User: How can an antibody grip a surface where positively charged arginines crowd around small hydrophobic side chains? The target is large ribosomal subunit protein uL10m (mRpL10) from Drosophila melanogaster.

Target: RGKINIQRPKAPHYERARVVAVTQPKYPELPKAKSCFKTRAERTQQQQENPYNEIIAREVRNWLDHSRLVAFFHLSSITADDIFRVRVQLHKQNLHLKSYGSKIIEQAVKNTRYEAIVPLFHSNHCIVFSPDPEKTAALLRIVRRVPQMVLLGGIVEETMLSRNQLVAYAQMPGLHAVQAQLVQTLSQAPGHLIQQLQAHQNSFVQVLDVHAKNQMNEETPKST

Starting antibody Fv: VH: EVQLVQSGAEVKKPGESLKISCKGSGYSFTSYWIGWVRQMPGKGLEWMGIIYPGDSDTYYSPSFQGQVTISADKSITTAYLQWSSLKASDTAMYYCARGYDIFTGYFDYWGQGTLVTVSS VL: DIVMTQTPLSSPVTLGQPASISCRSSQSLVYSDGNTYLSWLQQRPGQPPRLLIYEVSNRFSGVPDRFSGSGAGTDFTLKISRVEAEDVGVYYCMQATEFPYTFGGGTKVEIK

Predicted complex (target, then binder):
């Protein structure tokens, strides 16, 4: 949420809230006439629907294209102070915590090999990007102390990895692209994915492989 | 073969400093946590703290915060537990143990222990 | 801090008979990822602890199948189906769901 506020400067410059508002001139002889029926919310929504979404979708594409590590998390209720501390801690490790709307993510990955990640964003979520796949272990250690961030899976060197595959990758030293391919190959057995899905009950790990079977799990959120 | 080999028993007087060691071998030392556990004579186990040698990320139990220093030297695959001023109440067996994976503090492999005796 | 309470404190057992050790935590050990970070350790006389069971019920490598773990939430049990002479020692439960990691007080298993 914090990054989406690019168009609005931070509030403390807001004295008297003003800002209220207004302007045009303020000042008080303000307004109004026909423009009274086009509220600021309506104008803002209209603008945000069209050009703003394209800009943000391009930002997401740029992060995906330039990040060798991408990790997806479900985000439960967390205070602004706590998420800020996590963001600062991650940033010190060249890990960049971002949140985007599901429609924007869908738009950003449309017609790409990453289109399969869209179901991960049906709930409240965040994404961590980094150019350094070596930082996977640091990422996982940092978020282990943040129970509000639940790892769903990730992308390493353009290879999609499940939660367990990403953990296994983090334990391996050495060549990152080769290691990601190796972990994916070793985890081809569907048993690991089925156990993962059953353990979480609402996991969307099915994005990783068994789409035909996974359709049955999407009909009941929390059951099966 | 994963091994944790600790330094030998120590007999010290109150007020002296001490640094005991735990050398890991047979695995990637920088990829696993190393924890320290105290066992006072005839008592149970107490978690003292944990370090990730890859970046020296370190956490202490509140009971031991400020009482000891946990560190590691990854070039010689060794973790350390250190006191600046020992007390008689520090008499105990001290174990190092390896965390099972990067997430958890399950201690899968343990050192043989270092007996520290502090007496006048 | 999560308090771990073990019962019994001592369990004298005849060779070949079962033993059961209970561990209760002061709060749920289920982490937000759905996993329960509860382990069982064995400390034979004069030896360091060794891992028996991790994540409630998974036997660690080299642990005989007579050891089994069960439980959920706050209540956990370690069972030894047929106690052997080498099983003498003190057994500890440990939680790693949150810092500080905490141990139960221990249960001594001995042959009577």
């Amino acid at each position: 949420r914090g990054k989406i506020n690019i168009q609005r400067p931070k509030a403390p410059h807001y004295e008297r809230a003003r800002v209220v508002a207004v302007t045009q001139p303020k000042y008080p002889e303000l307004p109004k006439a026909k423009s009274c029926f086009k509220t600021r919310a309506e104008r803002t929504q209209q603008q945000q629907e069209n050009p703003y979404n394209e800009i943000i979708a391009r930002e997401v594409r740029n992060w995906l294209d330039h990040s060798r590590l991408v990790a997806f998390f479900h985000l439960s209720s967390i205070t602004a102070d706590d998420i800020f501390r996590v963001r600062v801690q991650l940033h010190k490790q060249n890990l960049h915590l971002k949140s985007y709307g599901s429609k924007i993510i869908e738009q950003a990955v449309k017609n790409t090999r990453y289109e399969a990640i869209v179901p991960l964003f049906h709930s409240n979520h965040c994404i961590v990007f980094s150019p350094d796949p070596e930082k996977t272990a640091a990422l996982l250690r940092i978020v282990r102390r943040v129970p509000q961030m639940v790892l769903l899976g990730g992308i390493v060197e353009e290879t999609m990895l499940s939660r367990n595959q990403l953990v296994a990758y983090a334990q391996m030293p050495g060549l990152h692209a080769v290691q990601a391919q190796l972990v994916q190959t070793l985890s081809q057995a569907p048993g690991h994915l089925i156990q993962q899905l059953q353990a979480h009950q609402n996991s969307f790990v099915q994005v990783l492989d068994v789409h035909a079977k996974n359709q049955m799990n999407e009909e009941t959120p929390k059951s099966t | 073969e994963v091994q944790l080999v600790q330094s030998g028993a120590e007999v010290k007087k109150p007020g002296e400093s001490l640094k005991i060691s735990c050398k890991g071998s047979g695995y990637s030392f920088t990829s696993y946590w190393i924890g320290w556990v105290r066992q006072m004579p005839g008592k149970g186990l107490e978690w003292m703290g944990i370090i990730y040698p890859g970046d020296s990320d370190t956490y202490y139990s509140p009971s031991f915060q400020g009482q000891v220093t946990i560190s590691a030297d990854k070039s010689i695959t060794t973790a350390y537990l250190q006191w600046s001023s020992l007390k008689a109440s520090d008499t105990a067996m001290y174990y190092c143990a390896r965390g099972y994976d990067i997430f958890t503090g399950y201690f899968d492999y343990w050192g043989q222990g270092t007996l520290v005796t502090v007496s006048s | 801090d999560i308090v771990m309470t073990q019962t019994p404190l001592s369990s004298p057992v005849t060779l070949g008979q079962p033993a059961s050790i209970s561990c209760r935590s002061s709060q749920s050990l289920v982490y937000s990822d759905g996993n329960t970070y509860l382990s069982w350790l064995q400390q034979r006389p004069g030896q360091p602890p060794r891992l028996l069971i991790y994540e409630v019920s998974n036997r660690f490598s080299g642990v005989p199948d007579r050891f089994s773990g069960s439980g959920a939430g706050t209540d956990f049990t370690l069972k030894i189906s047929r106690v052997e002479a080498e099983d003498v020692g003190v057994y500890y439960c440990m939680q790693a769901t949150e810092f500080p990691y905490t141990f139960g007080g221990g249960t001594k298993v001995e042959i009577k």

Advisor: Arginine offers both a charge to pair with and a long side chain to pack against. Initially, heavy W33, Y52 and D55 meet target R141, heavy I102 and F103 cover target L140, and the light chain reaches target R144, R145, P147 and R163. Numbering runs sequentially along each chain, without an antibody scheme. All structures and binding outcomes here come from computation, not experiment.

User: What does heavy S28W+S31T+F103D with light F99W do?

Advisor: Predicted affinity falls sharply, so the starting Fv remains the working design. In CDR-H3, heavy F103 originally lies against target L140, R144 and V167. Putting a charge on that partly hydrophobic patch may be costly, but the variant cannot be placed reliably, and no single replacement can be blamed.

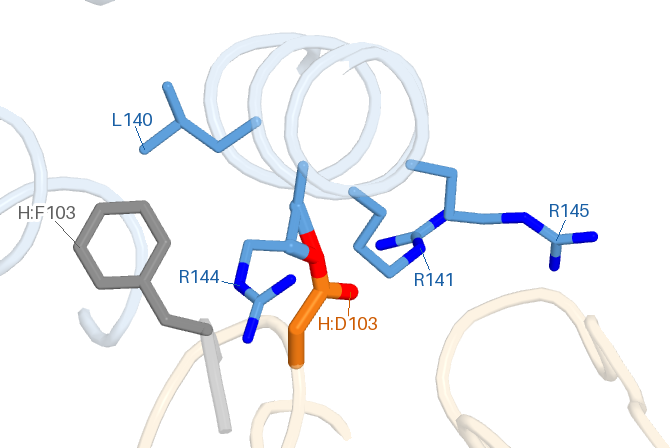
Heavy F103D near target L140, R141, R144 and R145, with the old binder overlaid on the new pose (old side chain gray, new orange, target blue). These views use one predicted model apiece and draw its polar contacts as dashes; the text goes by what most predictions agree on, which may be fewer bonds.

User: And light Y31W+D33T+F99D?

Advisor: This trial is predicted to be neutral and is set aside. In CDR-L1, light W31 loses the tyrosine's hydrogen bond to the target R144 backbone, and light T33 gives up the salt bridge to target R163. Light D99 gains a salt bridge to target R145 and a backbone hydrogen bond with target K3. Gains may offset losses, though the binding pose also differs.

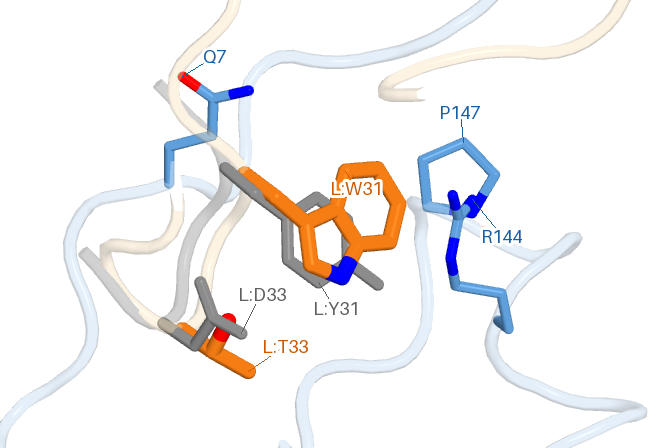
Light Y31W+D33T, overlaid near target Q7, R144 and P147.

User: What about heavy Y59E+I102L+F103W with light E98Q?

Advisor: The predicted effect is strongly positive, and this becomes the working design. In CDR-H2, heavy E59 trades packing on target R145 for a salt bridge, which heavy D57 joins as the pose shifts. The larger heavy W103 keeps the phenylalanine's contacts, reaches target V143 and adds a backbone hydrogen bond with target R144. Heavy L102 gains one with target Q171, while light Q98 makes no lasting contact. Charge pairing and fuller packing are plausible causes, but they arrive together.

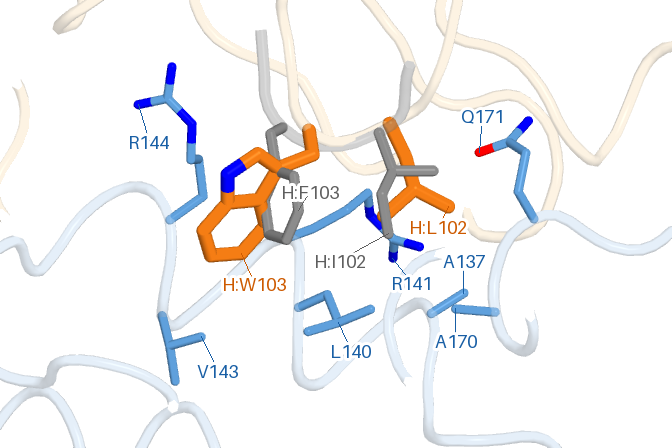
Heavy I102L+F103W among target L140, V143, R144 and Q171.

User: How does heavy L102F+T104S fare?

Advisor: It is a slightly poorer predicted binder and is dropped. Heavy F102 picks up target R141, V167 and A170 but loses target A137 and the backbone hydrogen bond with Q171, so the ring may fit less comfortably. Heavy 104 only grazes target R144 either way.

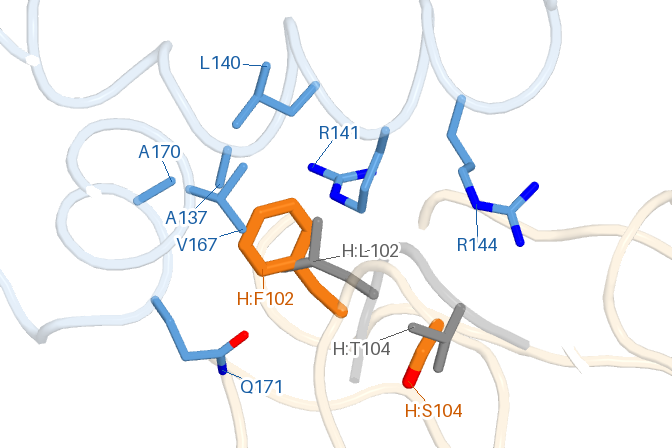
Heavy L102F+T104S beside target A137, L140, R144 and Q171.

User: What follows from heavy L102I with light S32T?

Advisor: Predicted affinity holds level, and the working design stays. Both conservative replacements preserve their contacts: heavy 102 with target A137, L140 and Q171, and light 32 with target P147. Light Y31 loses a hydrogen bond to the target V143 backbone without evident net cost.

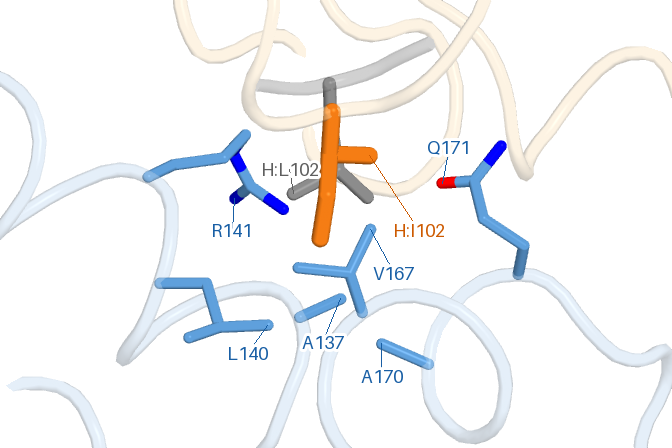
Heavy L102I against target A137, L140 and Q171.

User: And heavy Y52W+L102I?

Advisor: The pair is predicted to be slightly beneficial, and both carry forward. Heavy W52 lies against target R141 as the tyrosine does, while heavy I102 now also touches that arginine but loses the backbone hydrogen bond with target Q171. The broader ring may help enclose the arginine, although its contribution is not isolated.

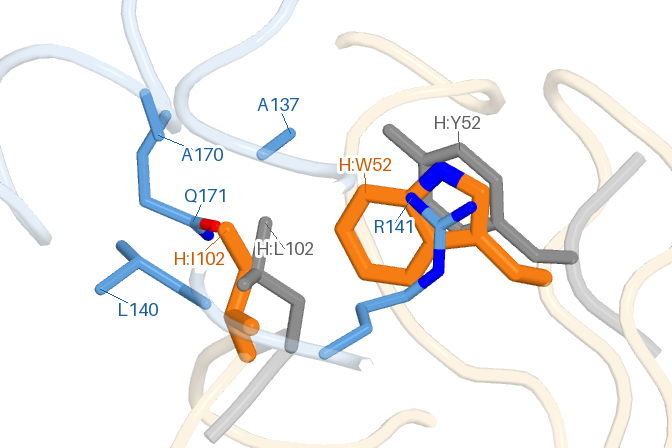
Heavy Y52W+L102I around target A137, L140 and R141.

User: What happens with heavy W52Y and light F99W?

Advisor: The combination is predicted to be harmless, but is not kept. Heavy Y52 still meets target R141, though heavy I102 slips off it. In CDR-L3, light W99 rests on target R145 just as phenylalanine does, so the extra bulk finds no new partner.

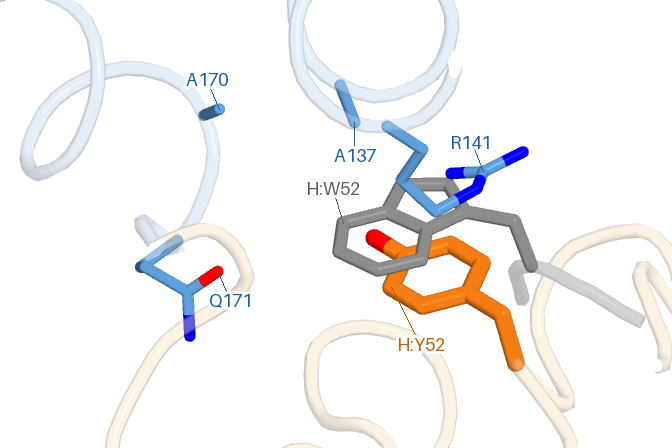
Heavy W52Y near target A137 and R141.

User: What if heavy W52Y comes with light T97D?

Advisor: Predicted affinity falls slightly, leaving the working design unchanged. Heavy Y52 adds contact with target A137, while heavy I102 again leaves target R141. Light D97 retains the backbone hydrogen bond with target R144 but forms no salt bridge, so being near an arginine does not guarantee charge pairing.

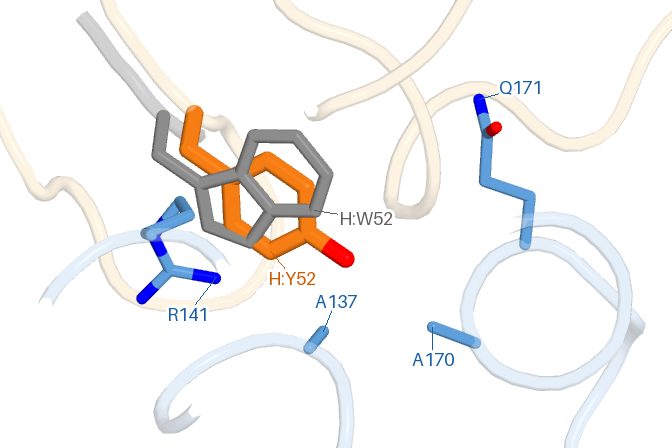
Heavy W52Y with target A137, R141 and Q171.

User: And heavy S28D+W52Y?

Advisor: The predicted effect is negligible, and neither is retained. In CDR-H1, heavy D28 only brushes target Q171 and P173, where serine has no stable contact. Heavy Y32 gains packing against target Q171, perhaps balancing the contact heavy I102 loses with target R141.

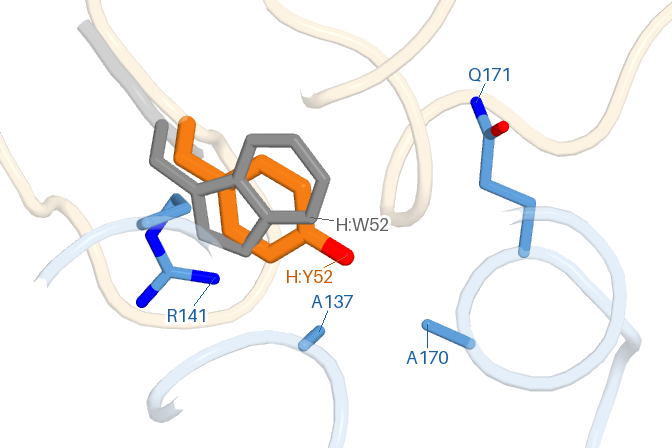
Heavy W52Y beside target R141, A170 and Q171.

User: How about heavy W52Y with light F60D?

Advisor: This is predicted to be neutral, so the working design stands. Light 60, in CDR-L2, has no persistent target contact in either form. Heavy I102 loses packing on target R141 and Q171, while light V30 and S32 reach target E218 and H211, respectively, possibly compensating.

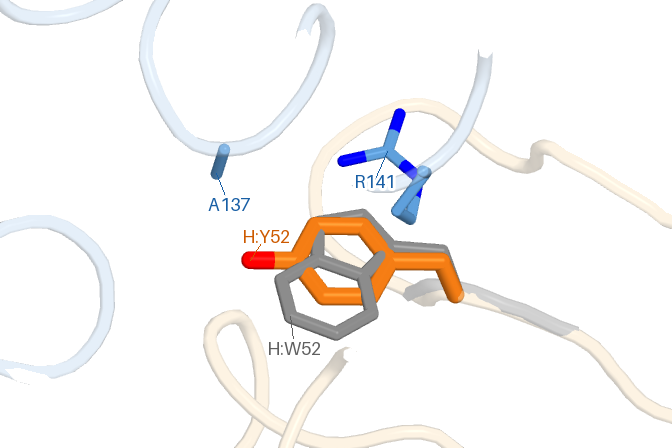
Heavy W52Y, overlaid near target A137 and R141.

User: What does heavy Y100T with light F60D give?

Advisor: Predicted affinity rises slightly, and both replacements enter the working design. Heavy 100, in CDR-H3, only skims target Q171 before and after, and light D60 still has no steady partner. The contacts do not explain this gain.

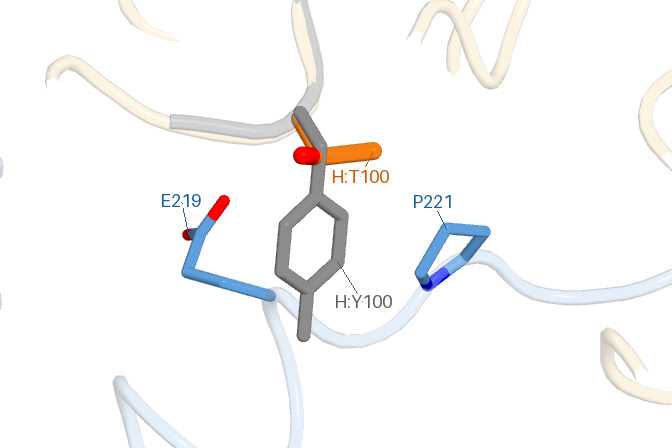
Heavy Y100T, overlaid with target E219 and P221 shown.

User: And heavy S31R+Y109P?

Advisor: It is an equivalent predicted binder and is not adopted. Heavy R31 keeps the backbone hydrogen bond with target Q171 and adds a salt bridge to target E134, a hydrogen bond to the A170 backbone, and packing on Q171 and M172. Heavy 109 stays off the interface. Meanwhile, heavy D57 loses its salt bridge to target R145, which may cancel those gains.

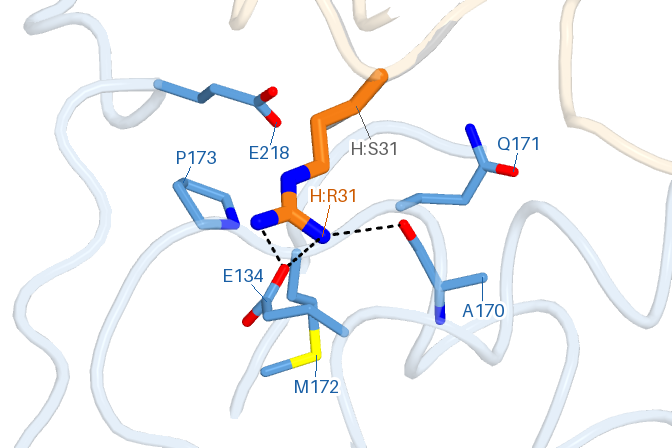
Heavy S31R, overlaid among target E134, A170, Q171 and M172.

User: What does heavy I102L do alone?

Advisor: It is predicted to be neutral, so isoleucine stays. Leucine keeps target A137, L140 and Q171 while exchanging R141 for A170. As the pose shifts, the light chain gains contacts with target Q7 and V143 but loses its salt bridge to R163. Either branched side chain appears to suit this spot.

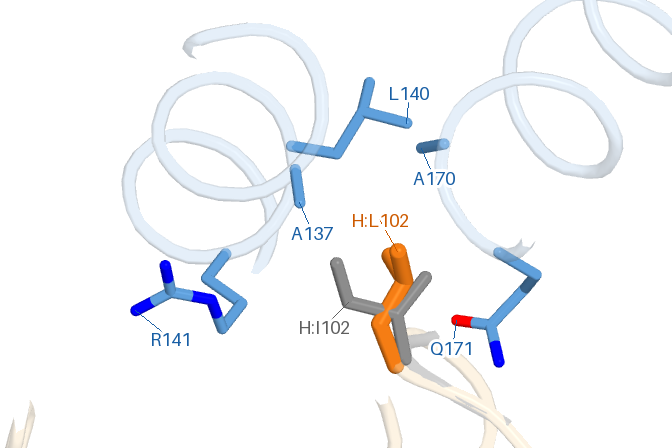
Heavy I102L, overlaid near target L140, R141, A170 and Q171.

User: And heavy I102M+Y109Q with light Y31W?

Advisor: This trial is predicted to be deleterious and is discarded. Heavy M102 trades target A137 for A170, and heavy Q109 makes no stable contact. Light W31 spreads onto target R145 and V146 but, lacking tyrosine's hydroxyl, loses the hydrogen bond to the target R144 backbone. Either loss could matter, although light Y31W also appears in an earlier neutral combination.

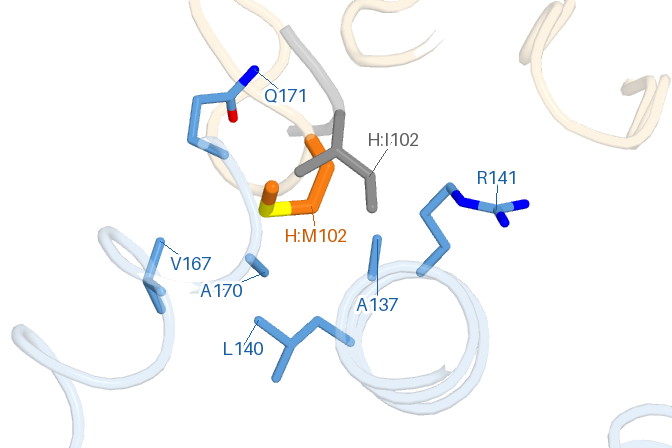
Heavy I102M among target A137, L140, R141 and A170.

User: Which design comes out best overall?

Advisor: The one carrying heavy Y52W+Y59E+Y100T+F103W and light F60D+E98Q. It is a far better predicted binder than the start, with a confidently modelled interface.

Final design: VH: EVQLVQSGAEVKKPGESLKISCKGSGYSFTSYWIGWVRQMPGKGLEWMGIIWPGDSDTEYSPSFQGQVTISADKSITTAYLQWSSLKASDTAMYYCARGTDIWTGYFDYWGQGTLVTVSS VL: DIVMTQTPLSSPVTLGQPASISCRSSQSLVYSDGNTYLSWLQQRPGQPPRLLIYEVSNRDSGVPDRFSGSGAGTDFTLKISRVEAEDVGVYYCMQATQFPYTFGGGTKVEIK

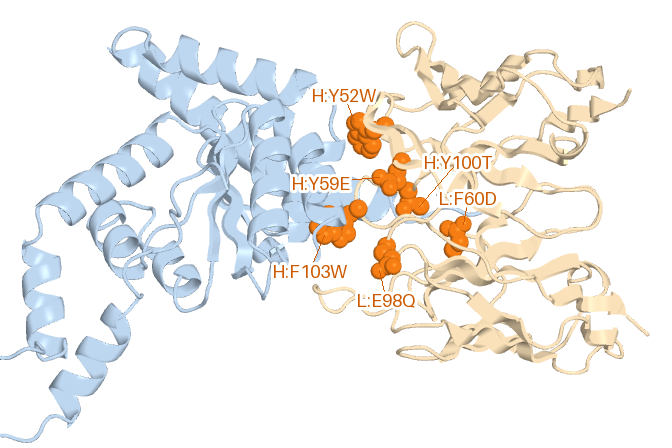
The whole final complex, with the target pale blue, the binder pale orange and side chains differing from the start as orange spheres.

User: What does this target want from a binder?

Advisor: The predictions favor acids and aromatic rings around its arginines. Heavy D55, D57 and E59 pair with the charges of target R141 and R145, while heavy W33, heavy W52 and light F99 lie against them. Tryptophan has at most a small edge over tyrosine at heavy 52. Over target L140, the favored combination is isoleucine or leucine at heavy 102 with tryptophan at heavy 103. Light Y31 and S32 supply hydrogen bonds to the target backbone, light A96 and T97 hold target R144 through backbone hydrogen bonds, and light D33 pairs with target R163, though that bridge seems expendable.

The predictions argue against aspartate at heavy 103 and, more mildly, phenylalanine or methionine at heavy 102 and aspartate at light 97, though each is seen only alongside other replacements. Extra contacts at the rim bring little predicted benefit when central ones are lost.